Side-chain changes in a nanobody modelled against ribosome-binding factor A

A lone tyrosine, set on a strand among largely aliphatic and polar neighbors, marked the site examined on ribosome-binding factor A from Chloroflexota. The binder was a 120-residue nanobody. Nothing was measured experimentally: all structures and all effects on binding were computed predictions.

Target sequence, possibly one domain of the protein: MPSRRIERINHLLRQEIADLLTREVKDATLHSALISITDVETSSDLRSAKVYFSVYGDEEEIKAAEAHLKRASGFLHHNLKERLDLRHTPYLEFVVDRSLARGDRIMRLMRTIEEERGHQEP

Starting nanobody: QVQLQESGGGLVQPGGSLRLSCAASGSISNIVLMGWYRQAPGKQREQVATITSDGSTLYADSVKGRFTISRDNAKNTVYLQMNSLKPEDTAVYYCNALVRRGIIVADLSWGQGTQVTVSS

Computed backbone of the complex, before any changes:
Amino acid sequence: MPSRRIERINHLLRQEIADLLTREVKDATLHSALISITDVETSSDLRSAKVYFSVYGDEEEIKAAEAHLKRASGFLHHNLKERLDLRHTPYLEFVVDRSLARGDRIMRLMRTIEEERGHQEP
Amino acid sequence: QVQLQESGGGLVQPGGSLRLSCAASGSISNIVLMGWYRQAPGKQREQVATITSDGSTLYADSVKGRFTISRDNAKNTVYLQMNSLKPEDTAVYYCNALVRRGIIVADLSWGQGTQVTVSS
Repeated sequence: MPSRRIERINHLLRQEIADLLTREVKDATLHSALISITDVETSSDLRSAKVYFSVYGDEEEIKAAEAHLKRASGFLHHNLKERLDLRHTPYLEFVVDRSLARGDRIMRLMRTIEEERGHQEP
Repeated sequence: QVQLQESGGGLVQPGGSLRLSCAASGSISNIVLMGWYRQAPGKQREQVATITSDGSTLYADSVKGRFTISRDNAKNTVYLQMNSLKPEDTAVYYCNALVRRGIIVADLSWGQGTQVTVSS
């Protein structure tokens, strides 16, 4: 059972990681699948945190998102350190959360929505 | 932030019907889809029905033909009409919404759940 301090840090990291990804990812090559940060588990010594994320896409899109987040972990750690002024900023390990079934089918629905938005452009 | 409030659960006999409602409030303009999941004791949460903002739907095989998801855009409410209920439909039913935040990031919001019990 995590302490109140760890729970507060988990909540804070979940919010800040989502914010950083939202603000920093403007690359068109990354728009193929949506992700959500679903949970954060920070170690008791505060040196590491597992960051669980779901991908709304097929297996190839899941692998691509995982690879991207792993490449971004150093950047995220650096920005978290500056934004949060924590004495110990945990290093991030991204772990795919597969608890939401039917992600590939949901992604197909999402593609339909995206195509309709493009067709409505004045 | 999106808040979700479910209602409509209860106890019903096999073969009966229930209608679940899920009202969304808050920052609702970025909701791209809403849906229903269910979780029976000791089982994994499973997708039941999903509806997109344009009205496209996706159903679990176990409920096709028996359950219908619909949306009232004016009220930002989704409904799950559950007909021909079976004991295996007994579960806590959760509403969720996928809310786009940016190009690749979305937030997944969940309701508190509503119990559906189908028993003879």

Residues were numbered sequentially along each chain, not by an antibody convention. In the starting model, the binder's CDR3 loop paired with the target strand at Ile35 and Ser36 and reached the helix bearing Asp19, while CDR1 and CDR2 lay against the target's C-terminal stretch. Each trial made one change to the running best, initially the starting nanobody, and was compared with it.

1. In the variant with CDR2 Leu58 changed to Asp, predicted recognition of the target was intact. The leucine had packed against target Arg105 and Leu109. The aspartate stayed against Arg105 and formed a salt bridge with it, but no longer reached Leu109. Binder Thr52 also lost its packing on target Leu109 and Ile113, and binder Asp54 moved away from the like charge of target Glu116. The electrostatic gains may have offset the lost packing. The change was not kept.

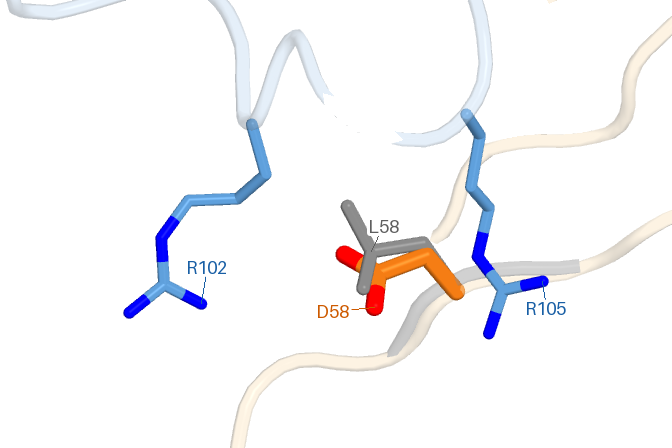
Leu58 to Asp near target Arg102 and Arg105, with the old binder laid onto the new pose; in the close-ups the old side chain is gray, the new one orange and target residues blue. Each close-up shows one of several predicted models, with close polar atoms joined by dashes; only those that persist from model to model count as bonds in the text.

2. Taken on its own, changing CDR3 Gly102 to Leu appeared to disfavor predicted binding strongly. The glycine had only grazed target Thr22 and Leu34, and with leucine the binder could not be placed reliably. Glycine fits tight spaces and permits backbone angles that are difficult for other residues, so the loop may have needed either property, although the contacts could not show which. Gly102 was retained.

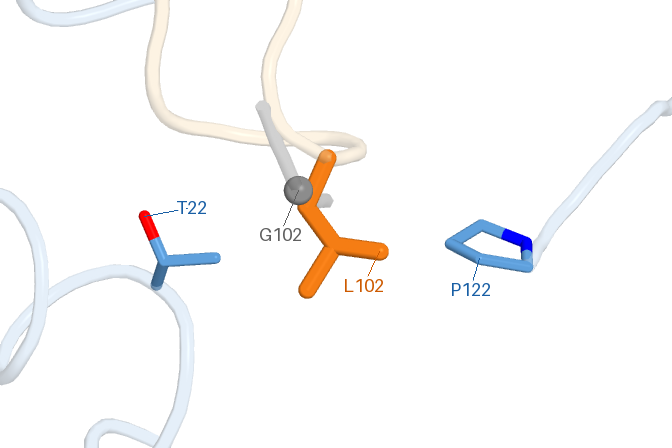
Gly102 to Leu, shown with target Thr22 and Pro122.

3. With Ile103 changed to Leu, also in CDR3, the binder was predicted to bind about as well as before. The isoleucine had rested on target Lys26; the leucine kept that contact and added Ala28. The two side chains are alike in size and hydrophobicity, and this target loop seemed to accept either shape. The running best was unchanged.

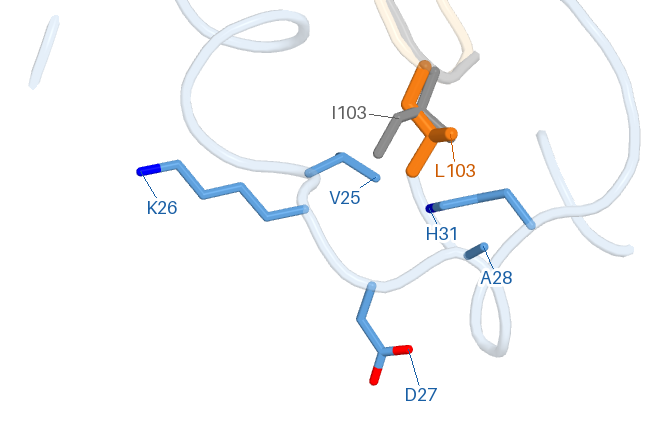
Ile103 to Leu beside target Val25, Lys26, Asp27, Ala28 and His31.

4. After CDR1 Leu33 was changed to Asn, the modelled interface was plausibly as stable as before. Leucine had packed on target Met110, whereas the polar asparagine only brushed Met110 and Ile106. New packing appeared elsewhere, between binder Asp54 and target Ile113, binder Ile104 and target Ser32, and binder Leu108 and target Ser36. Either the original hydrophobic contact contributed little or these additions compensated for it. Leu33 stayed.

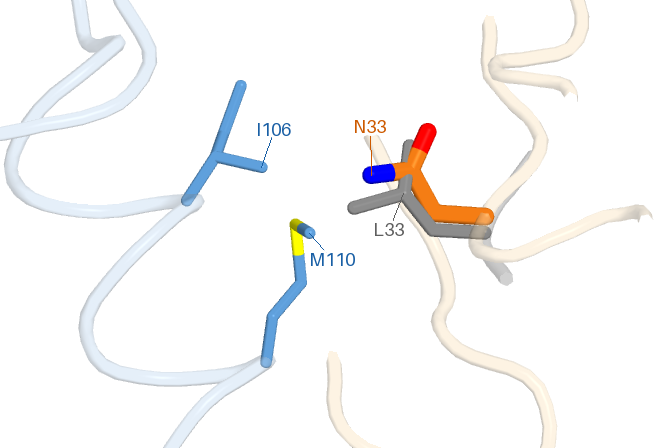
Leu33 to Asn, with target Ile106 and Met110.

5. In the variant with CDR3 Arg101 changed to Phe, predicted recognition was far poorer. The arginine had lain along target Ala18 and Thr22 and formed a salt bridge with Asp19 on the same helix. With phenylalanine, no dependable binding arrangement emerged. An aromatic ring offers hydrophobic surface but cannot pair with a carboxylate, so the helix probably suited arginine's combination of a flexible stem and a charged tip. The change was discarded.

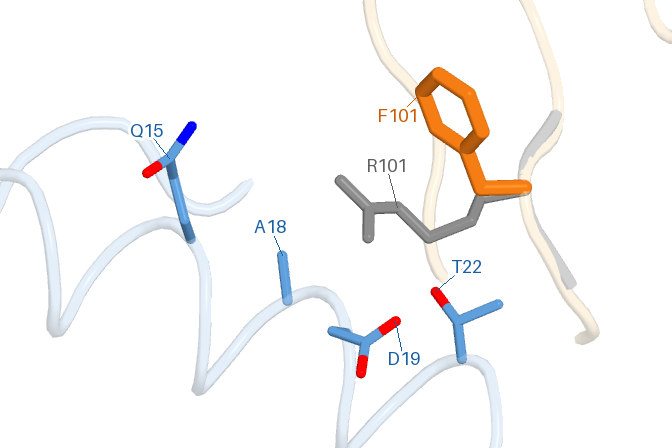
Arg101 to Phe, shown with target Gln15, Ala18, Asp19 and Thr22.

6. By itself, changing CDR2 Leu58 to Gly appeared to be neutral for predicted binding. Removing the side chain ended the packing on target Arg105 and Leu109 and left this position without a consistent contact. The binder shifted: its Leu33 came to rest on target Tyr56, its Thr52 left target Ile113, and its Asp54 drew away from target Glu116. Together with the aspartate result, this suggested that the leucine's packing was dispensable. The running best still stood.

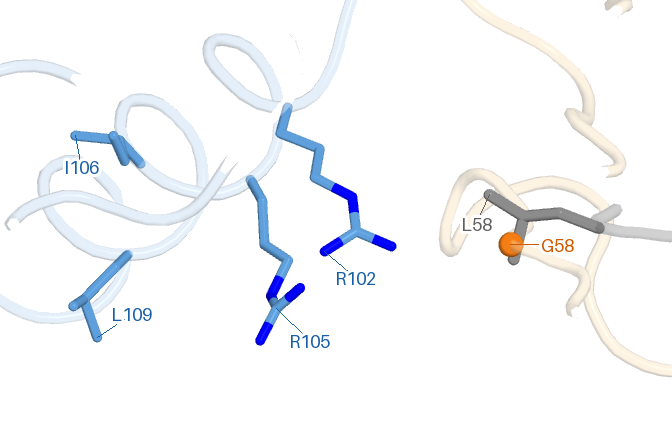
Leu58 to Gly, with target Arg102, Arg105, Ile106 and Leu109.

7. As for changing CDR1 Val32 to Trp, the binder ended up binding worse in the prediction. Valine had packed on target Met110, and tryptophan extended the contact to Leu34 and Glu114. The wider contact did not account for the decline, though the bulky ring may have been awkward to accommodate beside a charged residue. Val32 was retained.

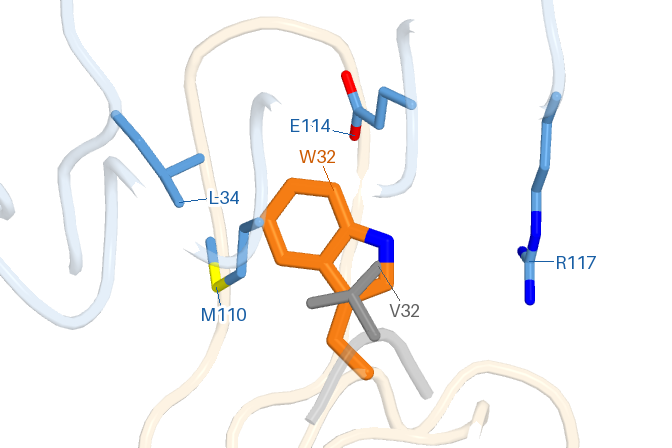
Val32 to Trp among target Leu34, Met110, Glu114 and Arg117.

8. Following the change of CDR3 Ile104 to Ala, the computed interface was plausibly no more or less stable. The isoleucine had packed on target Val25 and made a main-chain hydrogen bond with Ile35. Alanine preserved that bond and packed on Leu30 instead. Binder Ser56 also met target Leu109, and binder Asp54 was no longer close to target Glu116. The backbone pairing thus seemed not to depend on a large hydrophobic side chain. The change was not carried forward.

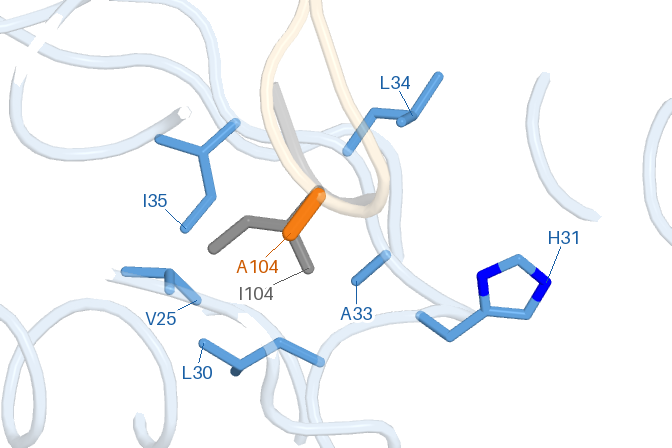
Ile104 to Ala, with target Val25, Leu30, His31, Ala33, Leu34 and Ile35.

9. In the variant with CDR2 Leu58 changed to Val, recognition was predicted to be preserved. The shorter, branched side chain lost the packing on target Arg105 and Leu109 and made no lasting contact in its place. Aspartate, glycine and valine had now all been tolerated, implying that little of the modelled binding rested on this side chain. Leu58 remained.

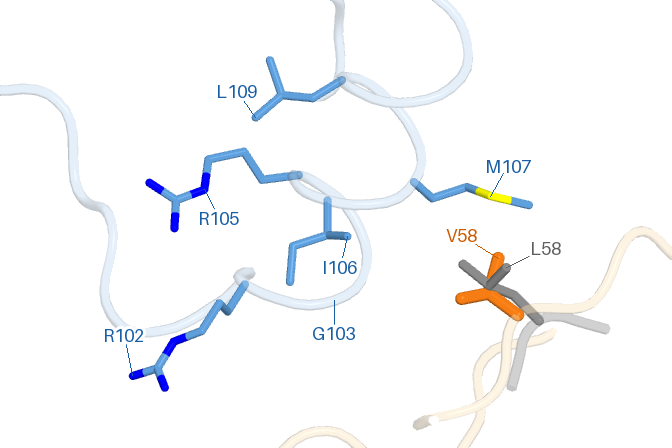
Leu58 to Val near target Arg102, Gly103, Arg105, Ile106, Met107 and Leu109.

10. Considered alone, changing CDR3 Ile104 to Asn appeared to favor predicted binding. Where isoleucine had packed on target Val25, asparagine packed on Leu30 and hydrogen-bonded to the backbone of His31 and Ala33, while keeping the main-chain bond to Ile35. The neighboring binder residue, Val105, gained packing on target Thr22. Alanine had also reached Leu30 without any benefit, so the new hydrogen bonds were the likelier source of the gain. A short side-chain amide is well suited to satisfying the exposed peptide groups of a loop. This variant became the running best.

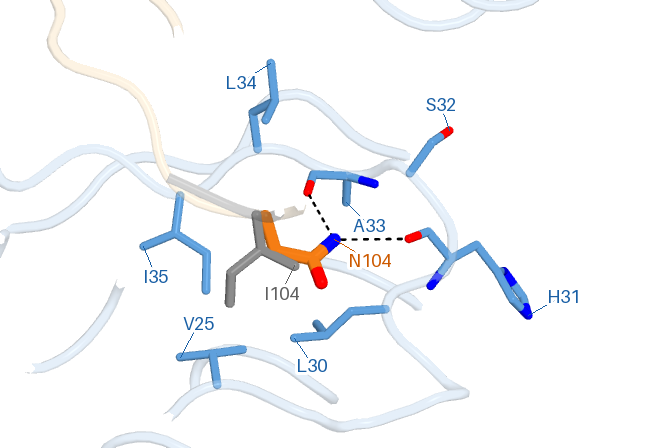
Ile104 to Asn, with target Val25, Leu30, His31, Ser32, Ala33, Leu34 and Ile35.

11. With CDR2 Tyr59 changed to Trp, the binder was expected to bind much as before. The tyrosine had made a hydrogen bond involving backbone with target Arg102, and the tryptophan made one with Arg105 instead. Neither ring packed on the target, which may explain why enlarging it made little difference. The running best kept Tyr59, along with Asn104.

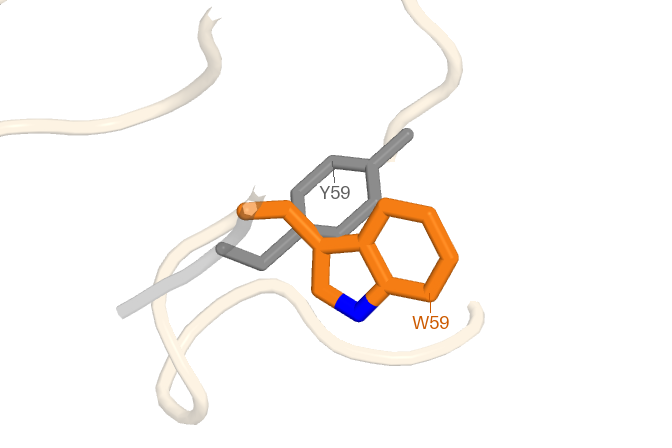
Tyr59 to Trp, with no target residue near enough to be drawn.

12. The predicted interface after CDR2 Thr50 was changed to Arg was plausibly more stable. Threonine had made only slight contact with target Ile106, whereas the longer, positively charged arginine formed a salt bridge with target Asp104. The binder also shifted, bringing its Val32 onto target Leu34 and its Leu108 onto target Ser36, while its Leu58 left target Ile106. The charge pair was a likely contributor, but its effect could not be separated from that of the repositioning. Arg50 joined Asn104 in the new running best.

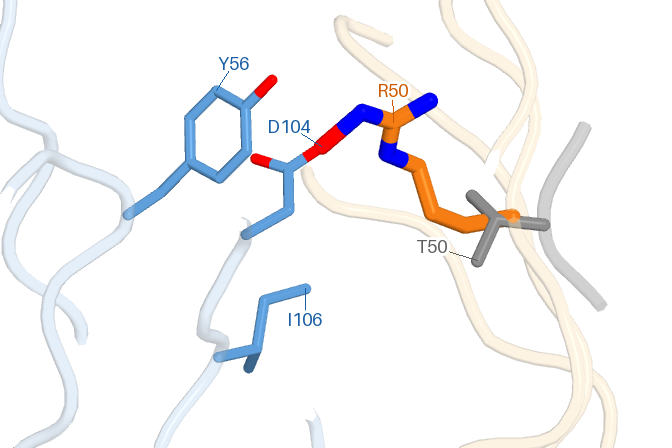
Thr50 to Arg, with target Tyr56, Asp104 and Ile106.

13. In the variant with CDR1 Leu33 changed to Phe, modelled recognition was poorer. By this stage the leucine packed on target Tyr56. Phenylalanine did so too, but the binder moved and its Leu108 lost contact with target Ser36. The larger, rigid ring may have displaced the binder, a reading consistent with the earlier tolerance of the smaller asparagine, although that was tried in a different background. Leu33 was retained.

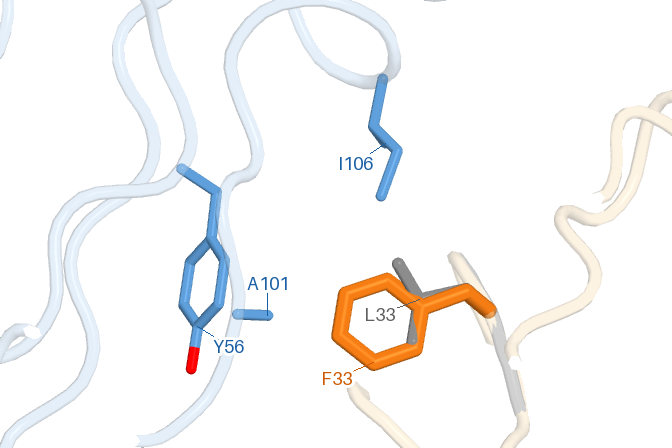
Leu33 to Phe, with the old binder laid onto the new pose and target Tyr56, Ala101 and Ile106 drawn.

14. In isolation, changing CDR3 Ala106 to Gly appeared to leave predicted binding about level. Losing the methyl group removed the packing on target Leu34, but the backbone hydrogen bonds to Ile35 and Ser36 persisted. This position therefore seemed to contribute chiefly through its main chain. The change was not adopted.

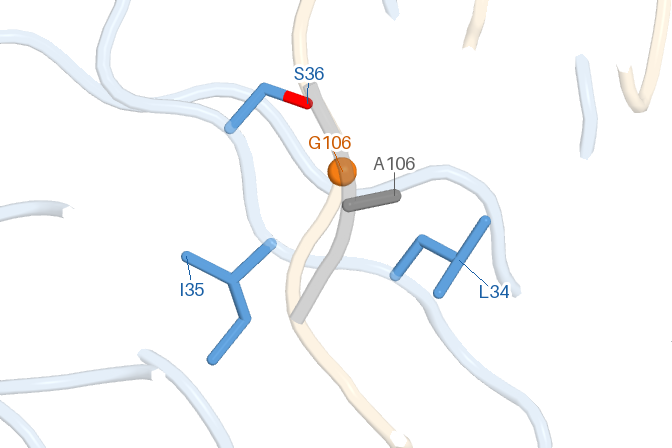
Ala106 to Gly beside target Leu34, Ile35 and Ser36.

15. As for changing CDR3 Leu108 to Met, the binder ended up with similar predicted binding. Leucine had packed on target Ser36, while the more flexible methionine only skimmed Ser36, Thr38, Ser54 and Leu100. This largely polar patch of strand apparently offered it no snug hydrophobic seat, and the diffuse contact served about as well as the original. Leu108 was kept.

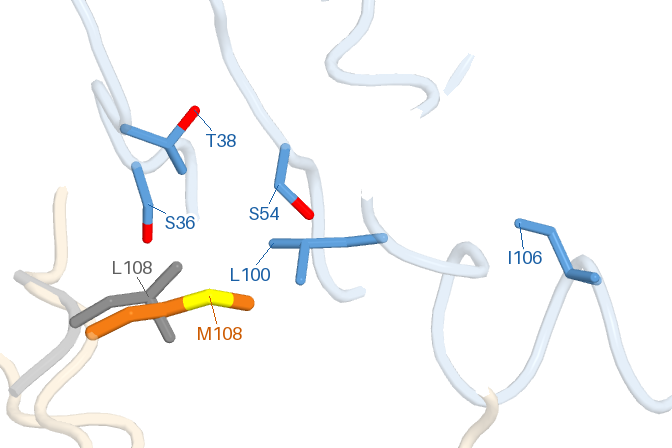
Leu108 to Met, with target Ser36, Thr38, Ser54, Leu100 and Ile106.

The best design overall carried Ile104 to Asn and Thr50 to Arg. It was predicted to bind far better than the starting nanobody, although its interface was modelled with only moderate confidence.

Final nanobody: QVQLQESGGGLVQPGGSLRLSCAASGSISNIVLMGWYRQAPGKQREQVARITSDGSTLYADSVKGRFTISRDNAKNTVYLQMNSLKPEDTAVYYCNALVRRGINVADLSWGQGTQVTVSS

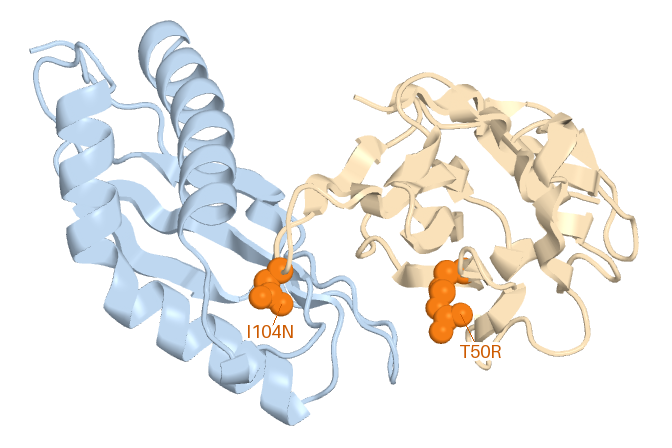
The whole final complex, with the target in pale blue, the binder in pale orange and the side chains that differ from the start as orange spheres.

For this target, the predictions favored an interface built on CDR3, with the backbone of binder positions 104 and 106 paired against target Ile35 and Ser36. They favored a short amide at binder position 104 to hydrogen-bond with the backbone of target His31 and Ala33, and arginines at binder positions 101 and 50 to meet target Asp19 and Asp104, respectively. Modest aliphatic side chains supplied much of the packing: binder Val32 and Leu98 on target Leu34, binder Leu33 and Leu98 on target Tyr56, and binder Val105 on target Leu21 and Thr22. Binder positions 58, 59, 103, 106 and 108 accepted the alternatives tried, without gain. The predictions argued most strongly against replacing binder Gly102 with a bulky residue or Arg101 with an uncharged ring, and also against large aromatics at binder positions 32 and 33.